The binder covered a stretch of β-strands and connecting loops, dotted with aromatic and acidic side chains, on a DUF995 domain-containing protein from Pseudomonadota. The target chain used may be just one domain of that protein.

Target sequence: MFRRKTWIVRVLFAVLPVSAIAEPLPNGAKTPTPAQVISAYKGKTAIWDEGCKGGIYFGSNSQARAWCGQESESLGAGEWTVDDYGRMCHNLTWYWPNNGRAGSSPGERSCIQHVADRFGGIWRSYPGETEWWPIKGDTSLVRGYTYREQVMATKRKLGI

Starting minibinder, 64 residues: MTEEEELFEELGFSPRMRRRFRRYQKRMERSSSGPSSLSVRFIMALFVADNFPGFQFLRRRRRR

Predicted structure:
């Protein structure tokens, strides 16, 4: 007589997409310190899901590095800064392959506004918008330099 | 409707953002070391990458 105790524990590893809803200014919102905003971005990659398959890395020493896999693989290089008023700004120059040379064009300086909630959570709002988006739980902002190899490979192709 | 106008509608660009894109596009076209033959879609992808880190743009579109 076979005793079968087969407990198949099916752990459905459901990776639910983070669905953040734009919200009004959180209660008790304060201007974050530069350190709070830096901590929200430094050493992380913001992954793009539409428009450009790639992302932007926020590195040490104010370095910003981006890679875009659309049509003609491209490299964005520049800086990111944080001011005393909760703004993080970045400005990239874009480079792409052009018949054995690098095409290039300066990007636009872009600033994102931030507030801290009463728990120290950081929220961001796009220029000209009144809605706020929490950074906590945002799966598009991941720890690490996600596209480092693609950036380096593109640099080699461009000779820069 | 042009491809540029379709992209503006798809991405929900305000009139202010449309003006910013056109200025960005002119800079790309005047690049001293690059060709001006890049597609509107490619230029738009770089512009969006410059201005919208991460998924915030998609979340905003869900609120329509």
């Amino acid at each position: 007589m076979f005793r079968r105790k087969t407990w198949i524990v099916r752990v459905l590893f459901a990776v639910l997409p983070v669905s953040a809803i734009a919200e009004p200014l959180p209660n008790g919102a304060k201007t974050p310190t530069p350190a709070q905003v830096i901590s929200a971005y430094k050493g992380k990659t913001a992954i793009w899901d539409e428009g450009c398959k790639g992302g932007i890395y926020f590195g040490s020493n104010s370095q910003a590095r981006a890679w875009c896999g659309q049509e003609s693989e491209s490299l964005g290089a520049g800086e990111w800064t944080v001011d005393d008023y909760g703004r993080m700004c970045h400005n990239l120059t874009w480079y792409w392959p052009n018949n054995g040379r690098a095409g290039s064009s300066p990007g636009e300086r872009s600033c994102i506004q931030h507030v801290a909630d009463r728990f120290g959570g950081i929220w961001r709002s796009y220029p000209g918008e009144t809605e706020w988006w929490p950074i906590k739980g945002d799966t598009s902002l991941v720890r690490g330099y996600t596209y480092r190899e693609q950036v380096m490979a593109t640099k080699r192709k461009l000779g820069i | 409707m042009t491809e540029e106008e379709e992209l503006f509608e798809e991405l929900g660009f305000s009139p202010r953002m449309r003006r910013r894109f056109r200025r960005y596009q002119k800079r790309m076209e005047r690049s001293s070391s690059g060709p001006s033959s890049l597609s509107v879609r490619f230029i738009m992808a770089l512009f969006v990458a410059d201005n919208f880190p991460g998924f915030q743009f998609l979340r905003r579109r869900r609120r329509r």

Nothing here was measured: the structures were computed, and the effect of each edit was inferred from the modelled interface. Each mutant was made from the running best, at first the starting design, and compared with it. Edits always refer to binder positions.

The first mutant carried R59A in helix 4, where the arginine had rested against target A20 and W133. It was predicted to match the running best in binding the target. The alanine held no steady contact, and small gains and losses elsewhere may have cancelled out. The edit was not kept.

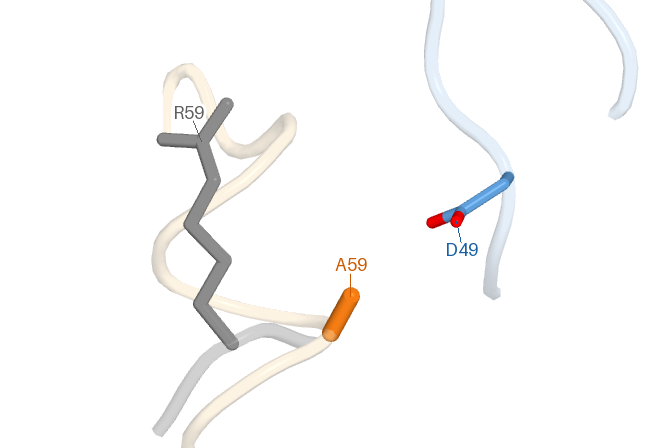
R59A near target D49, with the old binder laid onto the new pose, the old side chain in gray, the new one in orange and target residues in blue. Each close-up shows one of several predicted models, with close polar atoms joined by dashes; the description keeps to bonds found in a majority of the models.

R59N replaced the same arginine, which lay on target A20 and W133, with a short neutral amide. When introduced, it had no appreciable effect on predicted binding. The asparagine also found no lasting partner, suggesting that the arginine's packing was dispensable. The running best was unchanged.

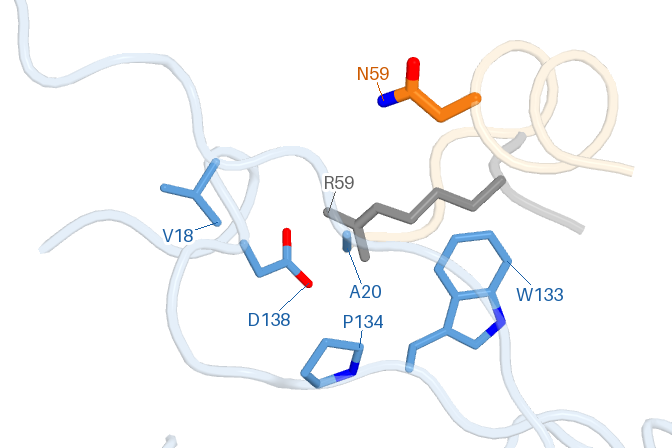
R59N with target V18, A20, W133, P134 and D138.

S31E altered a helix 2 serine that hydrogen-bonded to the backbone of target S104 and touched S105. Computed affinity following the edit was far lower, and the binder could no longer be placed with confidence. A long, charged side chain probably fitted poorly so close to the target's backbone. The serine stayed.

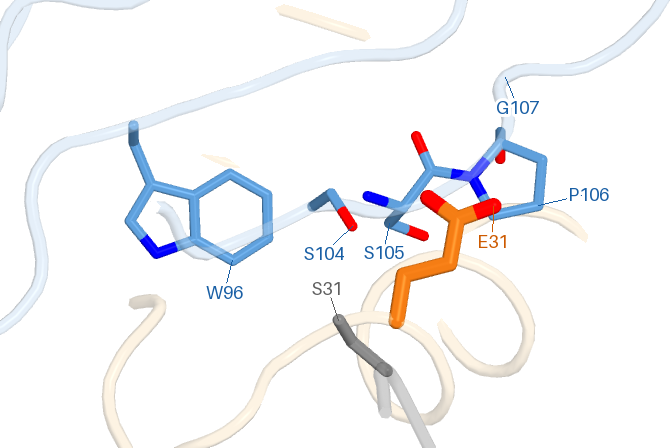
S31E laid onto the earlier pose, with target W96 and S104 to G107.

L46A and D50L came together in helix 3. Binder L46 had packed against target C68 and W94, while binder D50 hydrogen-bonded to target W94, to the backbone of E108 and, through its own backbone, to H90. This mutant was predicted to underperform the running best by a wide margin. It had no reliable pose and was dropped. Alanine offers less packing and leucine's side chain cannot hydrogen-bond, but the two effects could not be separated.

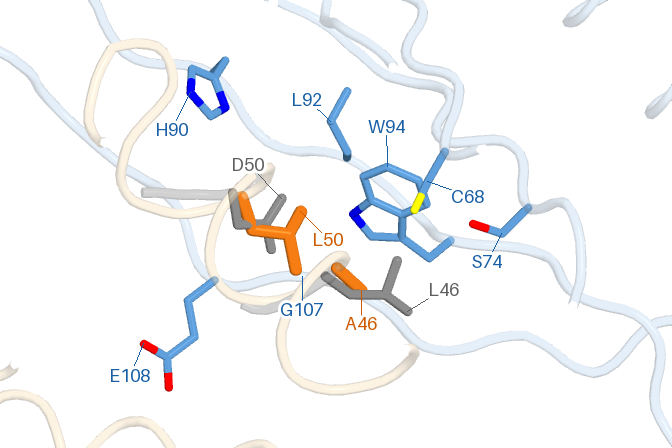
L46A and D50L with target C68, H90, W94 and E108.

L38N changed a leucine in the loop between helices 2 and 3 that leaned on target W96. Once introduced, it impaired predicted binding and left the pose uncertain. Asparagine is close to leucine in size but polar, so it was probably a poorer partner for the indole ring. It was not retained.

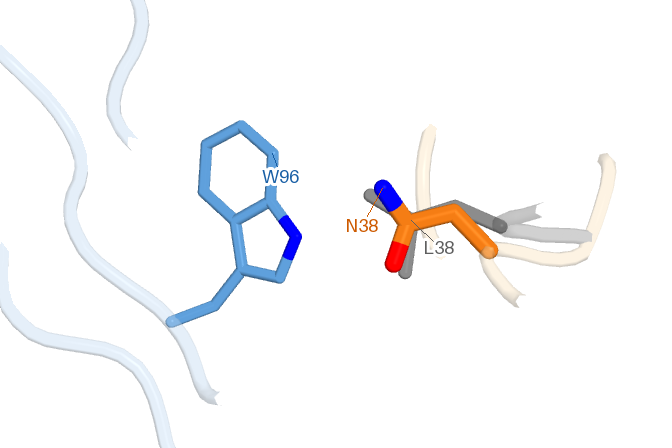
L38N beside target W96.

Y24L removed a helix 2 ring that only grazed target W94, G107 and E108. Modelled affinity following the edit fell sharply, with no dependable placement, and the tyrosine was kept. Such light contacts did not explain the loss; the ring may have supported the binder's own shape.

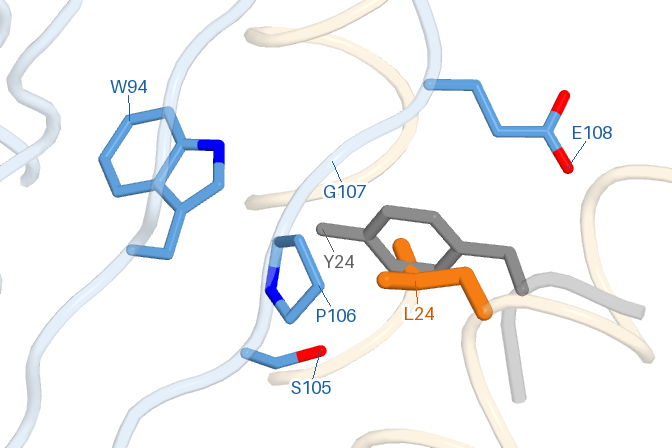
Y24L with target W94, G107 and E108.

L38K put a positive charge in place of the leucine lying on target W96. The mutant was expected to bind about as well as the running best. The lysine still packed on W96, presumably through the hydrocarbon stem that asparagine lacks, although binder R61 lost its salt bridge to target E50. The edit was not carried forward.

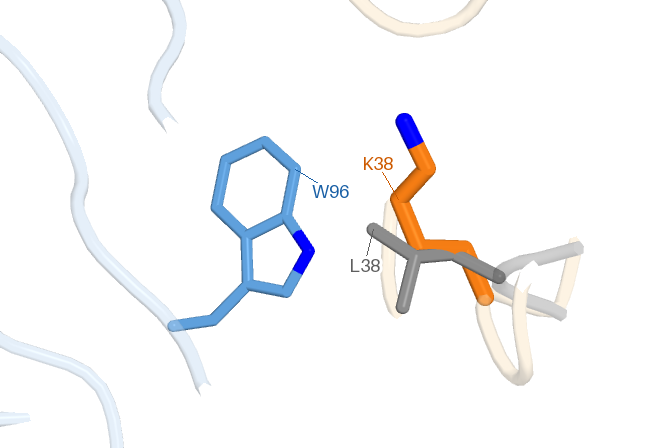
L38K beside target W96.

L38Y exchanged that leucine on target W96 for an aromatic residue. In this binder, it weakened predicted binding, and no clear pose emerged. Aromatic rings often pair well, but this one may have been too bulky or rigid for the space beside the loop. The running best stood.

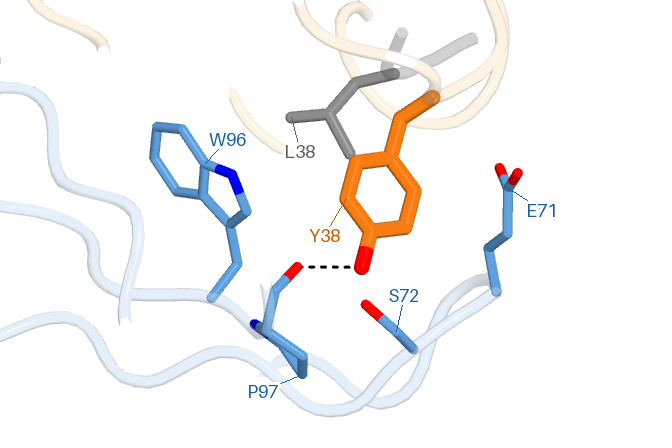
L38Y with target E71, S72, W96 and P97.

N51S shortened a helix 3 asparagine that brushed target S110, I112 and Y126. Predicted affinity afterwards was much lower, and the binder's position was unresolved. The faint contacts gave little explanation, though serine may have been too short to reach polar partners. The asparagine was retained.

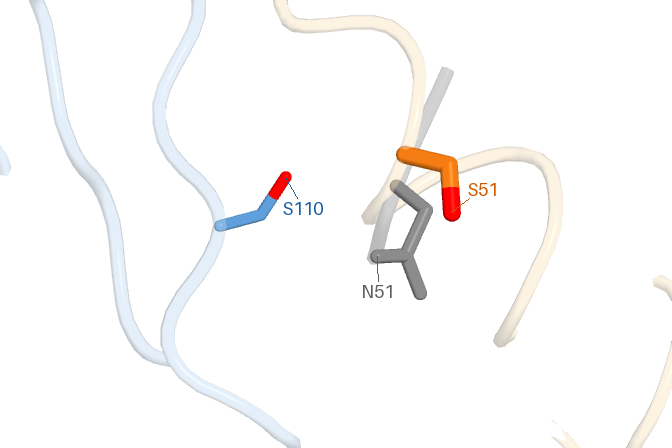
N51S laid onto the earlier pose, with target S110.

F55M lay in the loop after helix 3, where the phenylalanine had scarcely reached target D49. The binder carrying it was predicted to equal the running best. The methionine packed on target Y126 and made a backbone hydrogen bond to it, while binder L58 lost touch with target E50. This looked like an even trade, and it was not adopted.

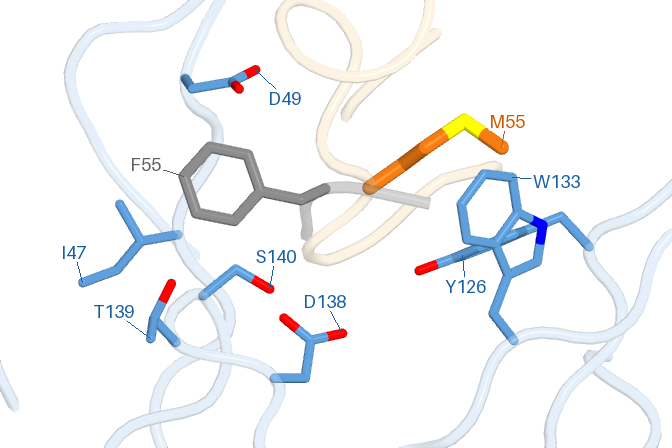
F55M with target D49, Y126, W133 and S140.

M28S and F42Y were tested as a pair. Binder M28, in helix 2, had packed on target W96 and S105, and binder F42, in helix 3, had skimmed target Q70, E71, S72 and S74. Introduced together, they severely impaired predicted binding and gave no trustworthy pose. Lost hydrophobic cover on W96 or crowding by the added hydroxyl could have been responsible. Neither edit was kept.

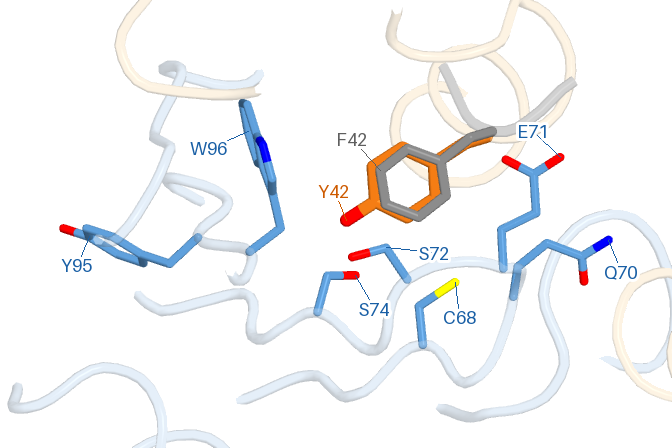
F42Y laid onto the earlier pose, with target Q70, E71, S72, S74 and W96.

Another mutant combined A49S with R60K. Binder A49, in helix 3, had nestled against target W48 and W94, while binder R60, in helix 4, formed a salt bridge with target E129 and lay on W133. Computed affinity following these edits was far lower, with no settled pose, and both were discarded. A hydroxyl may be unwelcome between tryptophans, and lysine lacks arginine's flat stacking group, but neither edit was tested alone.

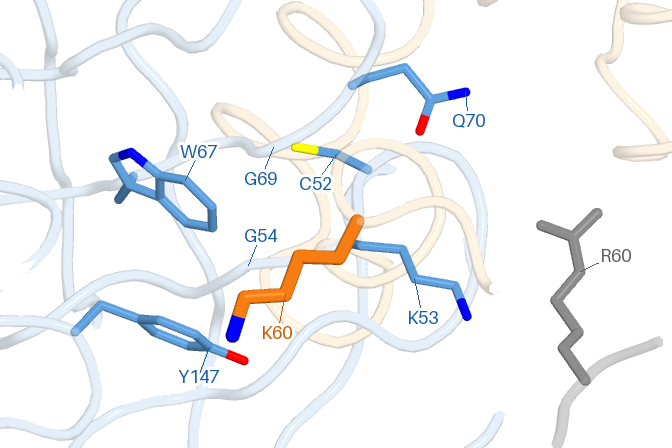
R60K laid onto the earlier pose, with target C52, K53, W67, Q70 and Y147.

L38V placed a smaller, β-branched residue where leucine had touched target W96. This mutant was predicted to outperform the running best, and took its place. The valine itself made no steady contact, so the contacts explained little directly. Elsewhere, binder L11, Y24 and R41 gained packing on target G51, E108 and E71 respectively, while binder A45 and L46 lost some. A compact nonpolar residue may have let the loop settle better than leucine, lysine, asparagine or tyrosine did.

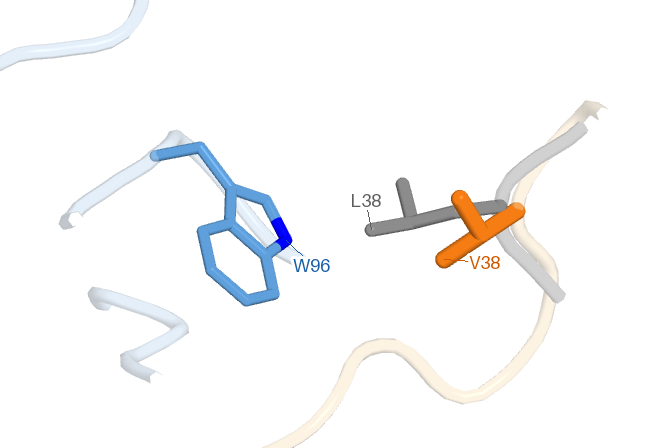
L38V beside target W96.

M28F and F52Y were then added to the L38V design. Binder M28 had packed on target W96 and S105. Binder F52, just past helix 3, had packed on target Y126 and made a backbone hydrogen bond to W48. Together the edits improved predicted binding, and both joined the running best. F28 kept the methionine's partners, while Y52 kept its predecessor's and added packing on target P127 and a hydrogen bond to that residue's backbone. Binder N51 also gained a hydrogen bond to target S110. A broader face against W96 or the new hydroxyl could have helped, so the credit belonged to the pair.

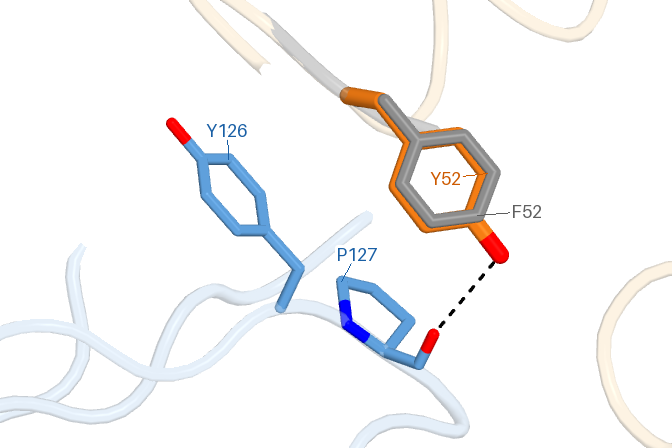
F52Y with target Y126 and P127.

L46K brought a charge into helix 3, at a leucine that by then packed on target W94. Modelled affinity following the edit was higher, and this mutant became the running best. The lysine still lay against W94 and also hydrogen-bonded to target S74, while binder F42 and D50 gained packing on target E71 and G107 respectively. Lysine probably suited this mixed site because its stem could cover the ring while its amine reached a hydroxyl; alanine, tried only alongside D50L, offered neither feature.

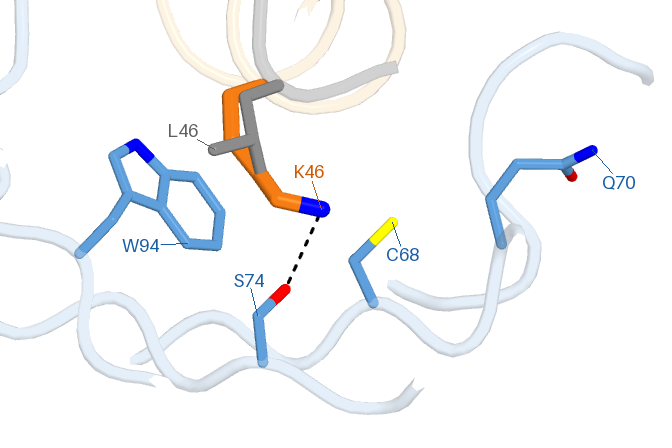
L46K with target C68, Q70, S74 and W94.

G54L added a side chain to a loop glycine that made a backbone hydrogen bond to target S140. The mutant was predicted to bind on a par with the running best. The leucine packed on target Y126 and the pose shifted. Binder R20 and R27 gained salt bridges to target E108, but binder L11 left target E50 and G51, and binder R16 left target G128. The changes apparently offset one another, and the glycine stayed.

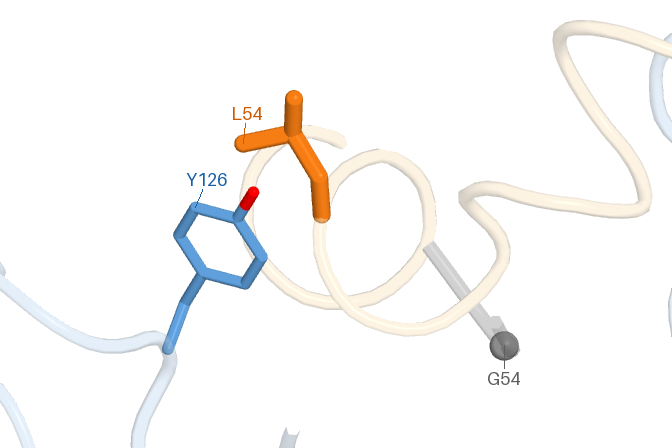
G54L with target Y126, the old binder laid onto the new pose.

S32A removed the hydroxyl from a loop serine at the fringe of target W96, S104 and S105. When introduced, it left predicted binding essentially unaltered. The alanine touched the same residues just as lightly, which suggested that the hydroxyl contributed little. The edit was not taken up.

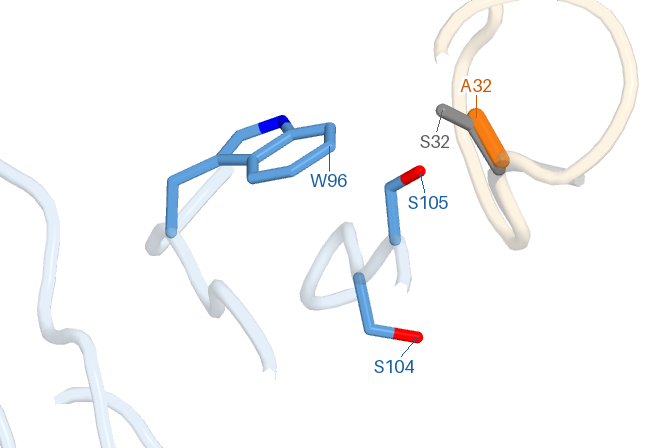
S32A with target W96, S104 and S105.

S31T was paired with G54L. In the running best, binder S31 packed on target P106, and binder G54 made its backbone hydrogen bond to target S140. Computed affinity following both edits was about the same, and neither was kept. T31 stayed on P106 and hydrogen-bonded to target S105, while L54 again lay on target Y126 in a shifted pose. Since G54L alone had been neutral, threonine appeared to be tolerated, probably because, unlike glutamate, it is small and uncharged.

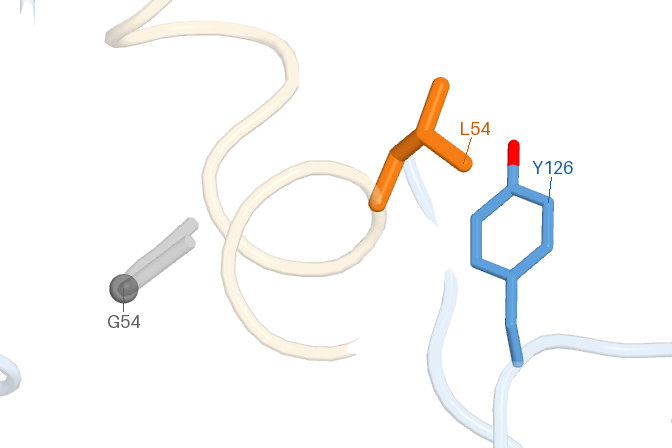
G54L from the double mutant with target Y126, the old binder laid onto the new pose.

S33T added a methyl group to a loop serine that hydrogen-bonded to target S104, including backbone to backbone. The binder carrying it was predicted to match the running best. Threonine preserved this bonding, and its methyl apparently added nothing useful. The serine was retained.

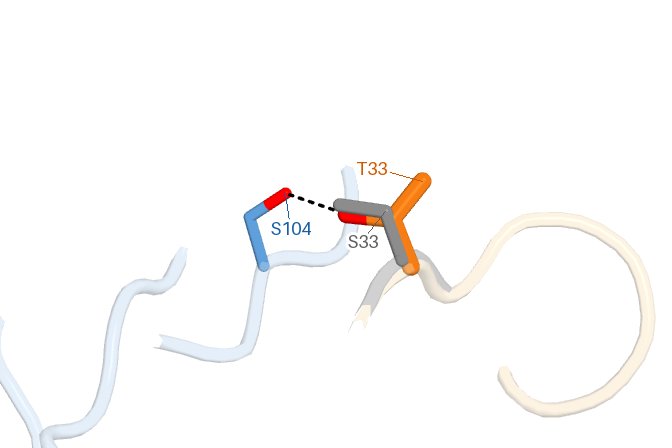
S33T beside target S104.

The best design overall carried M28F, L38V, L46K and F52Y. It was predicted to bind far better than the starting design, with a confidently modelled interface.

Final sequence: MTEEEELFEELGFSPRMRRRFRRYQKRFERSSSGPSSVSVRFIMAKFVADNYPGFQFLRRRRRR

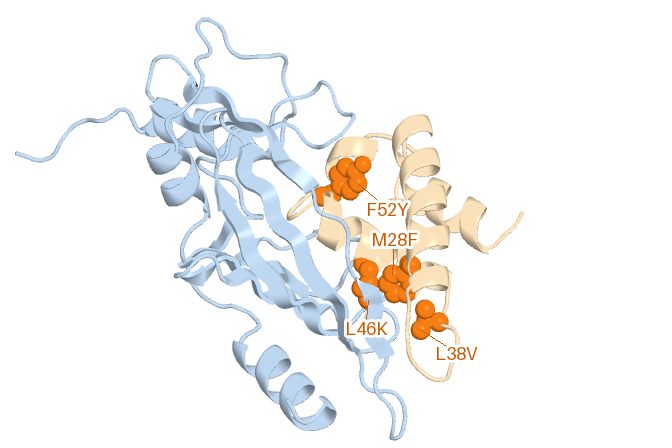
The final complex, with the target in pale blue, the binder in pale orange and the side chains that differ from the start as orange spheres.

The predictions favored a binder that covered the target's aromatic rings while meeting the polar groups beside them. Helix 3 sat at the center of the final model. Binder A49 fitted against target W48 and W94, and binder K46 spanned target W94 and S74. Binder D50 hydrogen-bonded to target H90, W94 and E108, and binder N51 to target E108 and S110. Target W96 was covered by binder F28, F42 and V38, the valine making contact in this model. Binder Y52 and P53 engaged target Y126, and binder R41, R60 and R62 formed salt bridges with target E71, E129 and E131 respectively.

The favored side chains on the binder were a compact nonpolar one at 38, a long one with an amine tip at 46, and F28 together with Y52. Tyrosine at 24, asparagine at 51 and a small hydroxyl residue at 31 were worth preserving, while positions 32, 33, 54, 55 and 59 tolerated the edits tried without predicted gain. The predictions argued against glutamate at 31, asparagine or tyrosine at 38, leucine at 24 and serine at 51. They also disfavored L46A with D50L, M28S with F42Y, and A49S with R60K, though only as pairs.